Researcher: The target is the citrate lyase acyl carrier protein from Bacillota: MIGTAGKENKQDCLVRVEIKKEGGIEVSLKSSVGKLFGNQMKRAAAEAADELEVMHAYIEIIDDGSFDYAIKARTKTAIKRAGRGQN

The starting nanobody, numbered sequentially, is: QVQLVETGGGLVQAGGSLRLSCAASGNIFGIKVMGWFRQAPGKQRELVAAILSSGRIYYADSVKGRFTISRDNTKGSVYLQMNSLKPEDTAVYYCAAEQTSRSGDNDLYWGRGTQVTVSS

Folding the sequences together gives this model.
């Protein structure tokens, strides 16, 4: 179950979510500002999963300075899209 | 290589103000963000404020409304205006810059830091 949201350039972020059955939340981040903001961005992605009650997912993020607000919004959208085939 | 030099630290009474400056020199092309971190004795270094090359600004919750970050992109300089200082703001303040290469690899640079001491 995979969903995506956003763009990897123009100060946006591209988020891809694969929902898993186990392993908790794992975040992979590549960002133009990742050394300074990486932990904050990863936390924002994990918060998005927590707020949607997703316990296990692999979250990939390619960011071009979108900031933590966009990370959270895009991650939520990607999670919702990953769930479209679930019943 | 990028070199960062902080100035403007010192001793100030609670309620006072200080303005920190960070001058970047060397190959400053490709700097995507500059910002300020602080580290108090016995604590981890924490992000205080940052400004991205886009002009987007971040502040830690503990300094919102009291601190203002600004940047001169043409000179690679960043400033932190610190108002309504509290003893809890006492720390070494470090300037940092993150630079992106053509390959997408990032380099992180730190200044030596400047001491800010806020007395009650």
């Amino acid at each position: 179950m995979i969903g995506t949201a956003g763009k990897e350039n123009k100060q946006d972020c591209l988020v891809r979510v694969e929902i898993k059955k186990e392993g908790g939340i794992e975040v992979s981040l590549k960002s133009s500002v990742g050394k300074l903001f990486g932990n904050q961005m990863k936390r924002a992605a994990a918060e998005a999963a927590d707020e949607l009650e997703v316990m296990h997912a692999y979250i990939e993020i390619i960011d071009d300075g979108s900031f933590d607000y966009a990370i959270k919004a895009r991650t939520k959208t990607a999670i919702k899209r990953a769930g479209r085939g679930q019943n | 290589q990028v070199q960062l030099v902080e100035t403007g630290g010192g001793l100030v009474q609670a309620g006072g103000s200080l303005r920190l400056s960070c001058a970047a020199s060397g190959n400053i092309f490709g700097i995507k963000v500059m910002g300020w971190f602080r580290q108090a004795p016995g604590k981890q270094r924490e992000l205080v404020a940052a400004i991205l090359s886009s002009g987007r600004i971040y502040y830690a919750d503990s300094v919102k409304g009291r601190f203002t970050i600004s940047r001169d992109n043409t000179k690679g300089s960043v400033y932190l205006q610190m108002n309504s200082l509290k003893p809890e703001d006492t720390a070494v303040y470090y300037c940092a810059a993150e630079q992106t290469s053509r390959s997408g690899d990032n380099d992180l640079y730190w200044g030596r830091g400047t001491q800010v001491t806020v007395s009650s």

Modeller: All structures here are modelled, and every effect on binding is a prediction, not a measurement.

Researcher: What does Leu52Arg/Ser54Pro/Arg56Leu do in the binder's CDR2? Leu52 touches target Gly65 and Phe67, Ser54 meets Gln11, and Arg56 hydrogen-bonds to the backbone of Gly65 and Ser66.

Modeller: It is predicted to diminish binding, and no reliable pose emerges. Losing the arginine's hydrogen bonds may contribute, but the substitutions can't be separated.

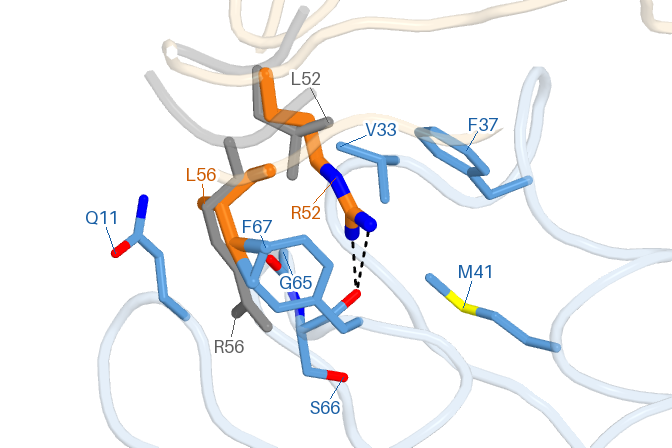
Leu52Arg and Arg56Leu near target Gly65, Ser66 and Phe67, with old side chains gray, new ones orange and target residues blue. Dashes in these pictures mark polar contacts in a single prediction; the discussion ignores those that don't recur across predictions.

Researcher: And Glu98Gln, in CDR3? The glutamate lies against target Val33, Lys35 and Leu36, and hydrogen-bonds to the backbone from Gly34 to Leu36.

Modeller: Predicted affinity decreases, with the binder's placement uncertain. Those target residues begin a helix, where exposed backbone NH groups suit a negative charge. Neutral glutamine probably caps it less well.

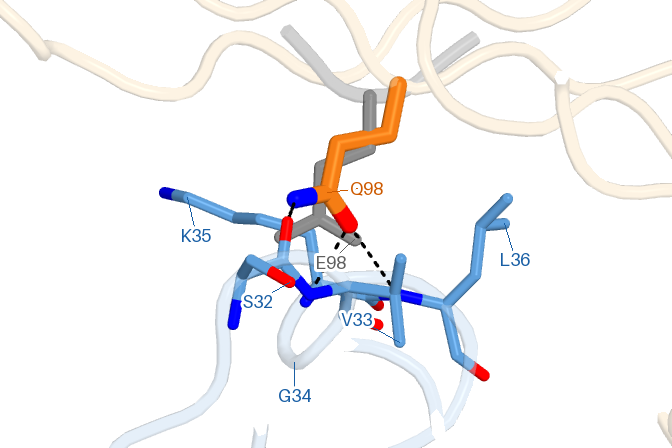
Glu98Gln beside target Gly34, Lys35 and Leu36.

Researcher: Consider Val33Ile/Ile57Gly/Leu108Tyr. The binder's Val33, in CDR1, meets the target's Val33 and Phe37. Ile57 grazes target Phe67, and Leu108 in CDR3 rests on Lys35 and Leu36.

Modeller: This is computed to be unfavorable and yields no dependable structure. The two larger side chains might crowd the interface, or glycine might loosen CDR2.

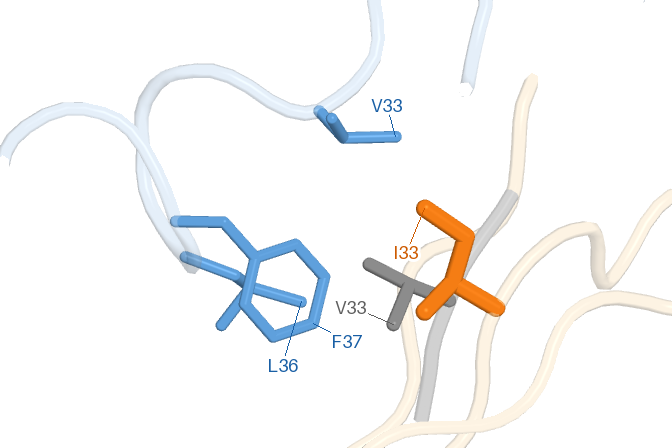
Val33Ile near target Val33, Leu36 and Phe37.

Researcher: What about Val33Arg/Glu98Ser/Ser103Gly? It replaces that same valine, the capping glutamate and a CDR3 serine with no lasting target contact.

Modeller: The variant is predicted to be damaging, and its docking is unresolved. It plausibly forces a charge into a hydrophobic patch while removing the cap.

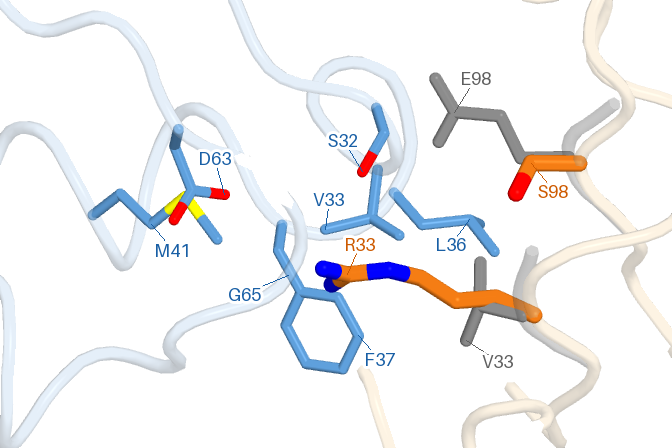
Val33Arg and Glu98Ser laid onto the earlier pose, near target Val33, Leu36 and Phe37.

Researcher: How does Arg56Tyr/Ala96Leu/Leu108Ala fare? Arg56 bonds to the target's Gly65–Ser66 backbone, while Ala96 and Leu108 in CDR3 both touch target Leu36.

Modeller: Predicted affinity falls, without a trustworthy pose. Swapping small and large side chains may spoil the fit around Leu36, though the arginine's loss could also matter.

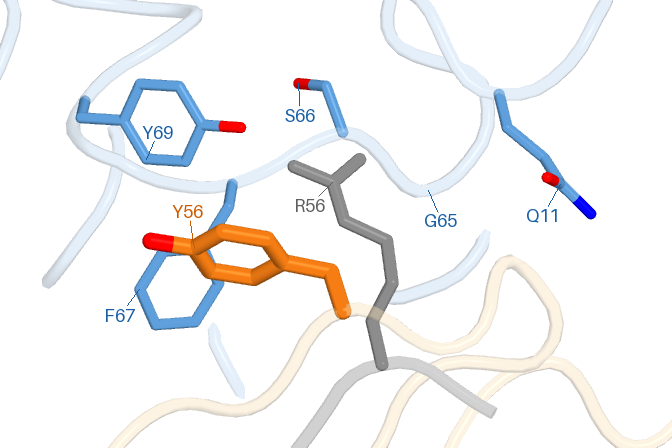
Arg56Tyr near target Gly65, Ser66 and Phe67.

Researcher: Take Lys32Ser/Tyr58Leu. Lys32 in CDR1 touches target Ser32, and Tyr58 in CDR2 lies on target Phe67.

Modeller: The pair is predicted to boost binding and becomes the working design. The new serine hydrogen-bonds to target Ser32's backbone, and Leu58 reaches both Phe37 and Phe67 on the target. A few contacts elsewhere fade, including the binder's Val33 against target Phe37. Leucine may fit the two rings better, but either substitution could be responsible.

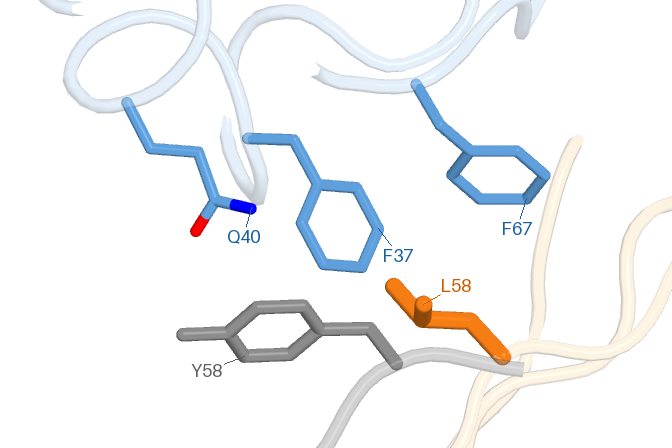
Tyr58Leu with target Phe37, Gln40 and Phe67.

Researcher: From there, what of Ser32Lys/Leu52Asn/Thr100Lys? The binder's Ser32 and its CDR3 residue Thr100 contact target Ser32, while Leu52 sits against Gly65 and Phe67.

Modeller: Predicted affinity increases greatly, and all three carry forward. The restored Lys32 now forms a salt bridge with target Asp64. Asn52 hydrogen-bonds to the backbone of Gly65 and touches Gln11 and Phe67, while Lys100 keeps the Ser32 contact. The binder's Val33 also gains both target phenylalanines. Polar anchors may seat the hydrophobic center better, though no substitution is isolated.

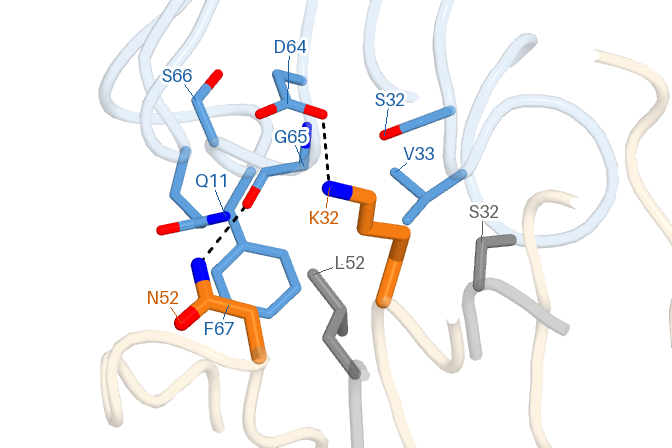
Leu52Asn and Ser32Lys near target Gln11, Asp64, Gly65 and Phe67.

Researcher: Glu98Asp shortens the side chain bonded to the target's Gly34–Leu36 backbone but keeps its charge. What happens?

Modeller: It is computed to be strongly unfavorable, leaving no credible pose. Aspartate presumably falls short of the helix, so reach seems to matter alongside charge.

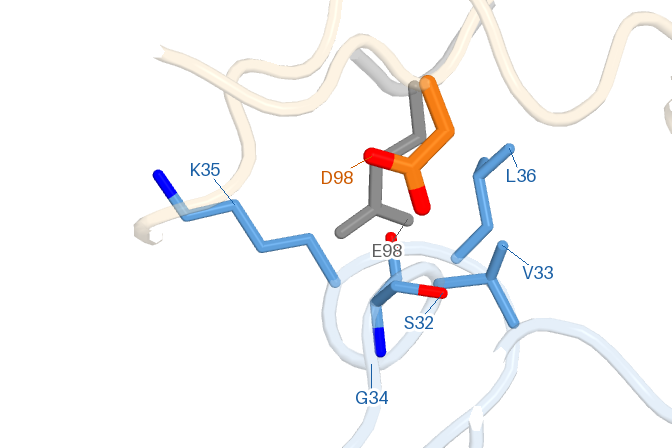
Glu98Asp laid onto the earlier pose, beside target Gly34, Lys35 and Leu36.

Researcher: And Ser54Asn/Leu58Ile/Glu98Tyr? Ser54 touches target Gln11, Leu58 now lies on Phe67 and Tyr69, and Glu98 caps the helix.

Modeller: This is predicted to diminish binding sharply. Asn54's backbone bonds to target Gln11, and Ile58 meets Phe67 and Asp68. Tyr98 bonds to the backbone of target Val33 and Leu36, but the bonds to Gly34 and Lys35 vanish, as does the binder's Ala96 contact with Leu36. The new contacts probably can't replace the charged cap.

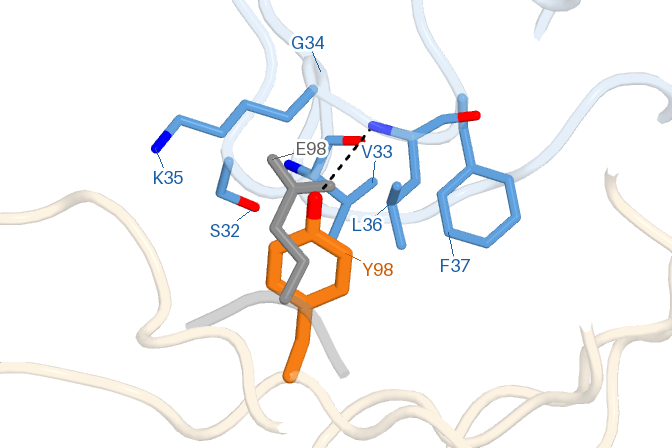
Glu98Tyr among target Val33, Gly34, Lys35, Leu36 and Phe37.

Researcher: Suppose those positions, facing target Gln11, Phe67 and the helix, take Ser54Thr/Leu58Phe/Glu98Tyr instead?

Modeller: Predicted affinity drops steeply, and no pose is convincing. The missing glutamate is again a likely cause, though its companions may add to it.

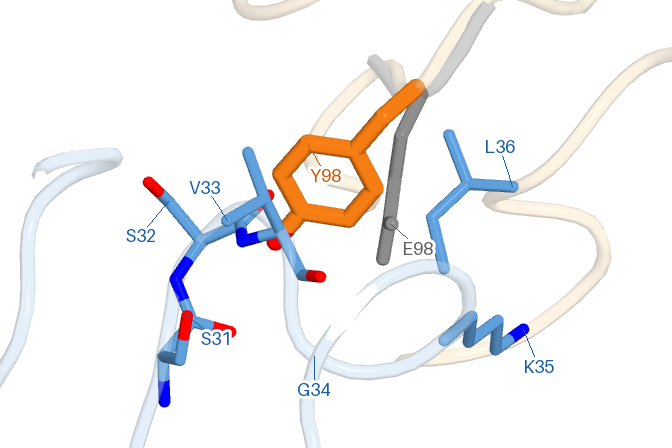
Glu98Tyr laid onto the earlier pose, near target Val33, Gly34, Lys35 and Leu36.

Researcher: What about Ser54Arg/Asn106Tyr/Leu108Ile? Ser54 meets target Gln11, and Leu108 covers Lys35 and Leu36. Asn106 in CDR3 hydrogen-bonds to Lys35 and to the backbone of target Ser31 and Ser32.

Modeller: The combination is predicted to be highly damaging, with no settled binding mode. A bulky ring is unlikely to reproduce asparagine's close backbone bonds, but that is only one candidate explanation.

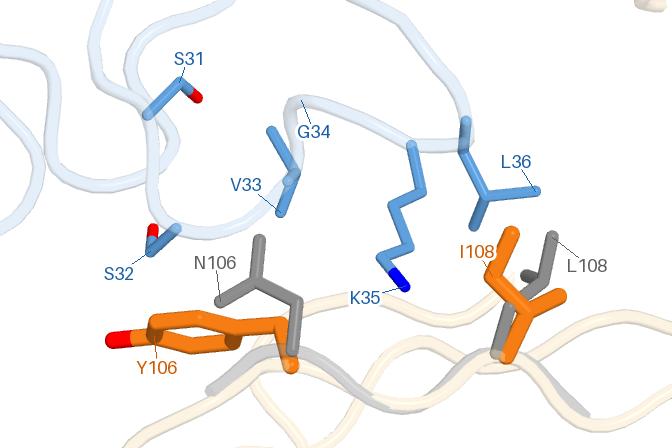
Asn106Tyr and Leu108Ile near target Ser31, Ser32, Lys35 and Leu36.

Researcher: Ser53Ala, in CDR2, removes a hydroxyl that hydrogen-bonds to target Gln11. What is the effect?

Modeller: It is predicted to be advantageous and joins the working design. Alanine simply nestles against Gln11. The hydrogen bond may have been worth little, since water can satisfy both partners.

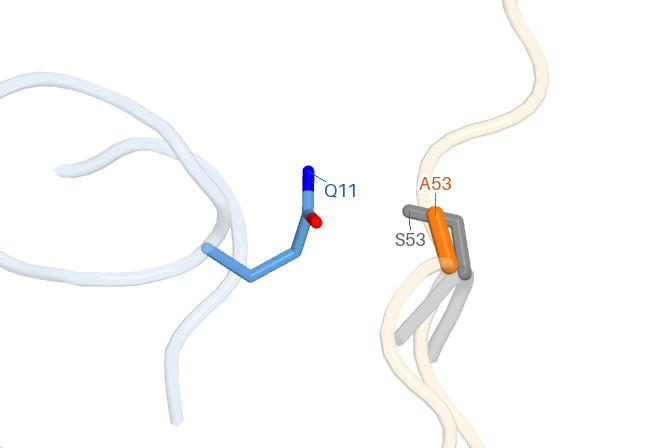
Ser53Ala beside target Gln11.

Researcher: Then Ala53Asn, replacing that methyl against target Gln11 with an amide?

Modeller: Predicted affinity decreases, so alanine stays. Asparagine only brushes Gln11, suggesting that a small nonpolar group fits here better than a polar one.

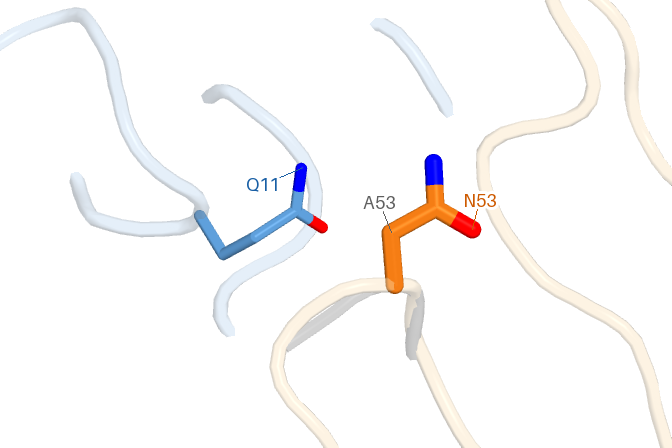
Ala53Asn beside target Gln11.

Researcher: How about Leu58Asn? The leucine currently touches target Phe37, Phe67 and Tyr69.

Modeller: That is computed to be very unfavorable. Asn58 retains only Phe67. It is close to leucine in size, so its polarity probably suits this aromatic cluster poorly.

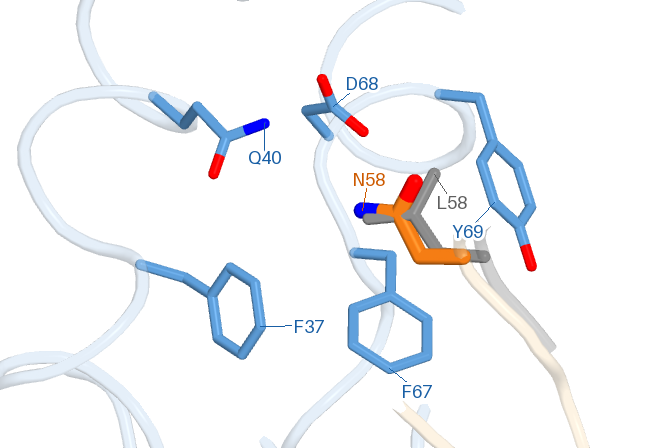
Leu58Asn near target Phe37, Phe67 and Tyr69.

Researcher: And Ala96Arg, where the alanine sits against target Leu36?

Modeller: It is predicted to diminish binding severely, and the complex can't be modelled with confidence. There is probably little room for a long, charged side chain against that leucine.

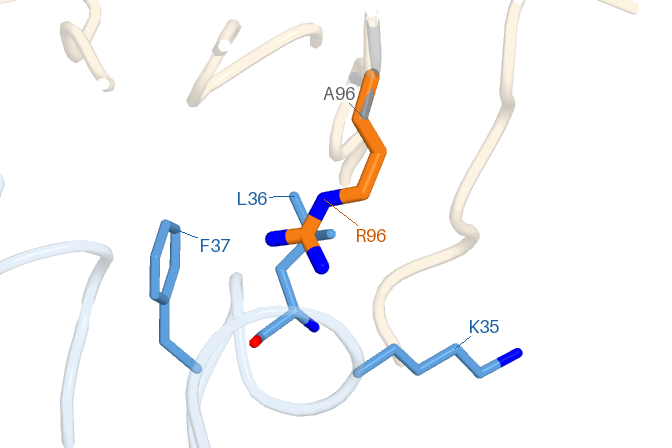
Ala96Arg laid onto the earlier pose, near target Lys35, Leu36 and Phe37.

Researcher: What does Leu58Pro do to the leucine's contacts with the three target aromatics?

Modeller: Predicted affinity decreases greatly. Proline keeps only Phe67. Although the binder's Arg56 picks up that ring too, its Val33 and Phe37 lose target Phe37, and the Lys32 salt bridge disappears. Proline likely lacks the reach and may distort the strand, unsettling the wider interface.

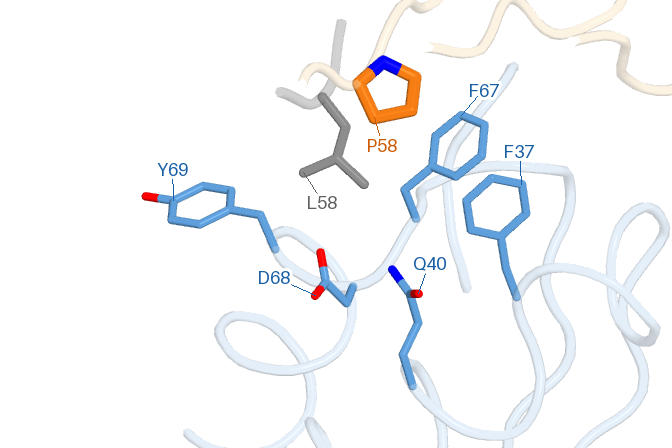
Leu58Pro near target Phe37, Phe67 and Tyr69.

Researcher: Consider Glu98Ala/Asn106Phe. Between them, the original residues bond to the target backbone at Ser31, Ser32 and Gly34 to Leu36.

Modeller: The pair is computed to be deeply unfavorable, with no clear pose. Neither new side chain can hydrogen-bond, which probably leaves CDR3 unanchored.

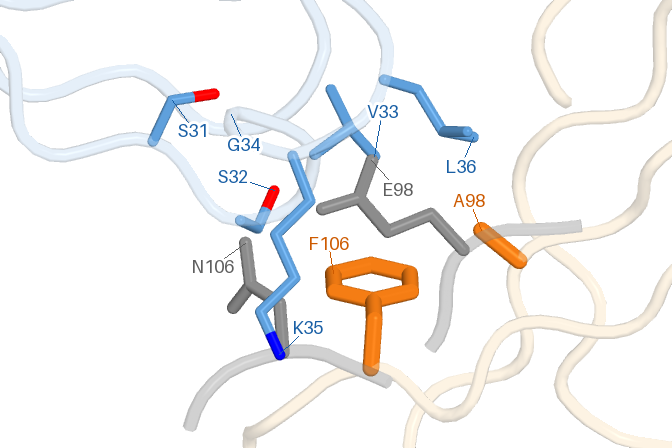
Asn106Phe and Glu98Ala along target Ser31 to Leu36.

Researcher: And Glu98Leu/Leu108Gln, changing the helix cap and the leucine on target Lys35 and Leu36?

Modeller: This is predicted to be severely damaging, and the binder's position is undetermined. It seems to mismatch both sites, offering hydrocarbon to backbone NH groups and an amide to a hydrophobic surface.

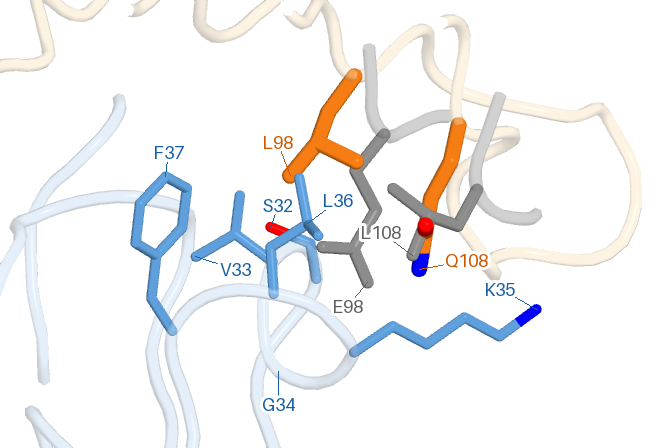
Glu98Leu and Leu108Gln near target Gly34, Lys35 and Leu36.

Researcher: Which design comes out best overall?

Modeller: The one carrying Leu52Asn/Ser53Ala/Tyr58Leu/Thr100Lys, with a confidently modelled interface and much higher predicted affinity than the start: QVQLVETGGGLVQAGGSLRLSCAASGNIFGIKVMGWFRQAPGKQRELVAAINASGRILYADSVKGRFTISRDNTKGSVYLQMNSLKPEDTAVYYCAAEQKSRSGDNDLYWGRGTQVTVSS

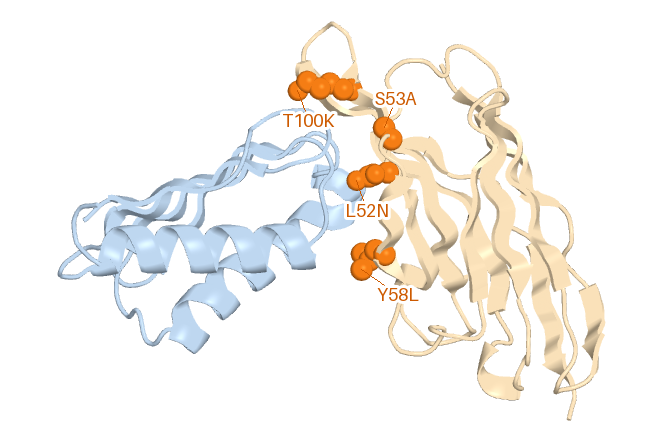
The final complex, with the target pale blue, the binder pale orange and side chains differing from the start as orange spheres.

Researcher: What does this target want from a binder?

Modeller: The predictions favor glutamate at binder position 98, capping the target helix at Gly34 to Leu36. Even glutamine or aspartate is unfavorable. Nearby, Asn106 bonds to the backbone of target Ser31 and Ser32, though it is never changed alone.

They also favor hydrophobic cover. Binder Leu58 spans target Phe37, Phe67 and Tyr69, supported by the binder's Val33, Phe37, Leu47 and Ala50. Binder Ala96, Leu108 and Trp110 surround target Leu36.

At the edge, small Ala53 suits target Gln11. Binder Lys32 pairs with target Asp64 and Asn52 bonds to Gly65, although their benefit appears only jointly with Lys100, which has no steady contact in the final model.

The predictions argue against replacing Glu98, putting asparagine or proline at 58, placing a long charged residue at 96, or choosing a polar side chain at 53.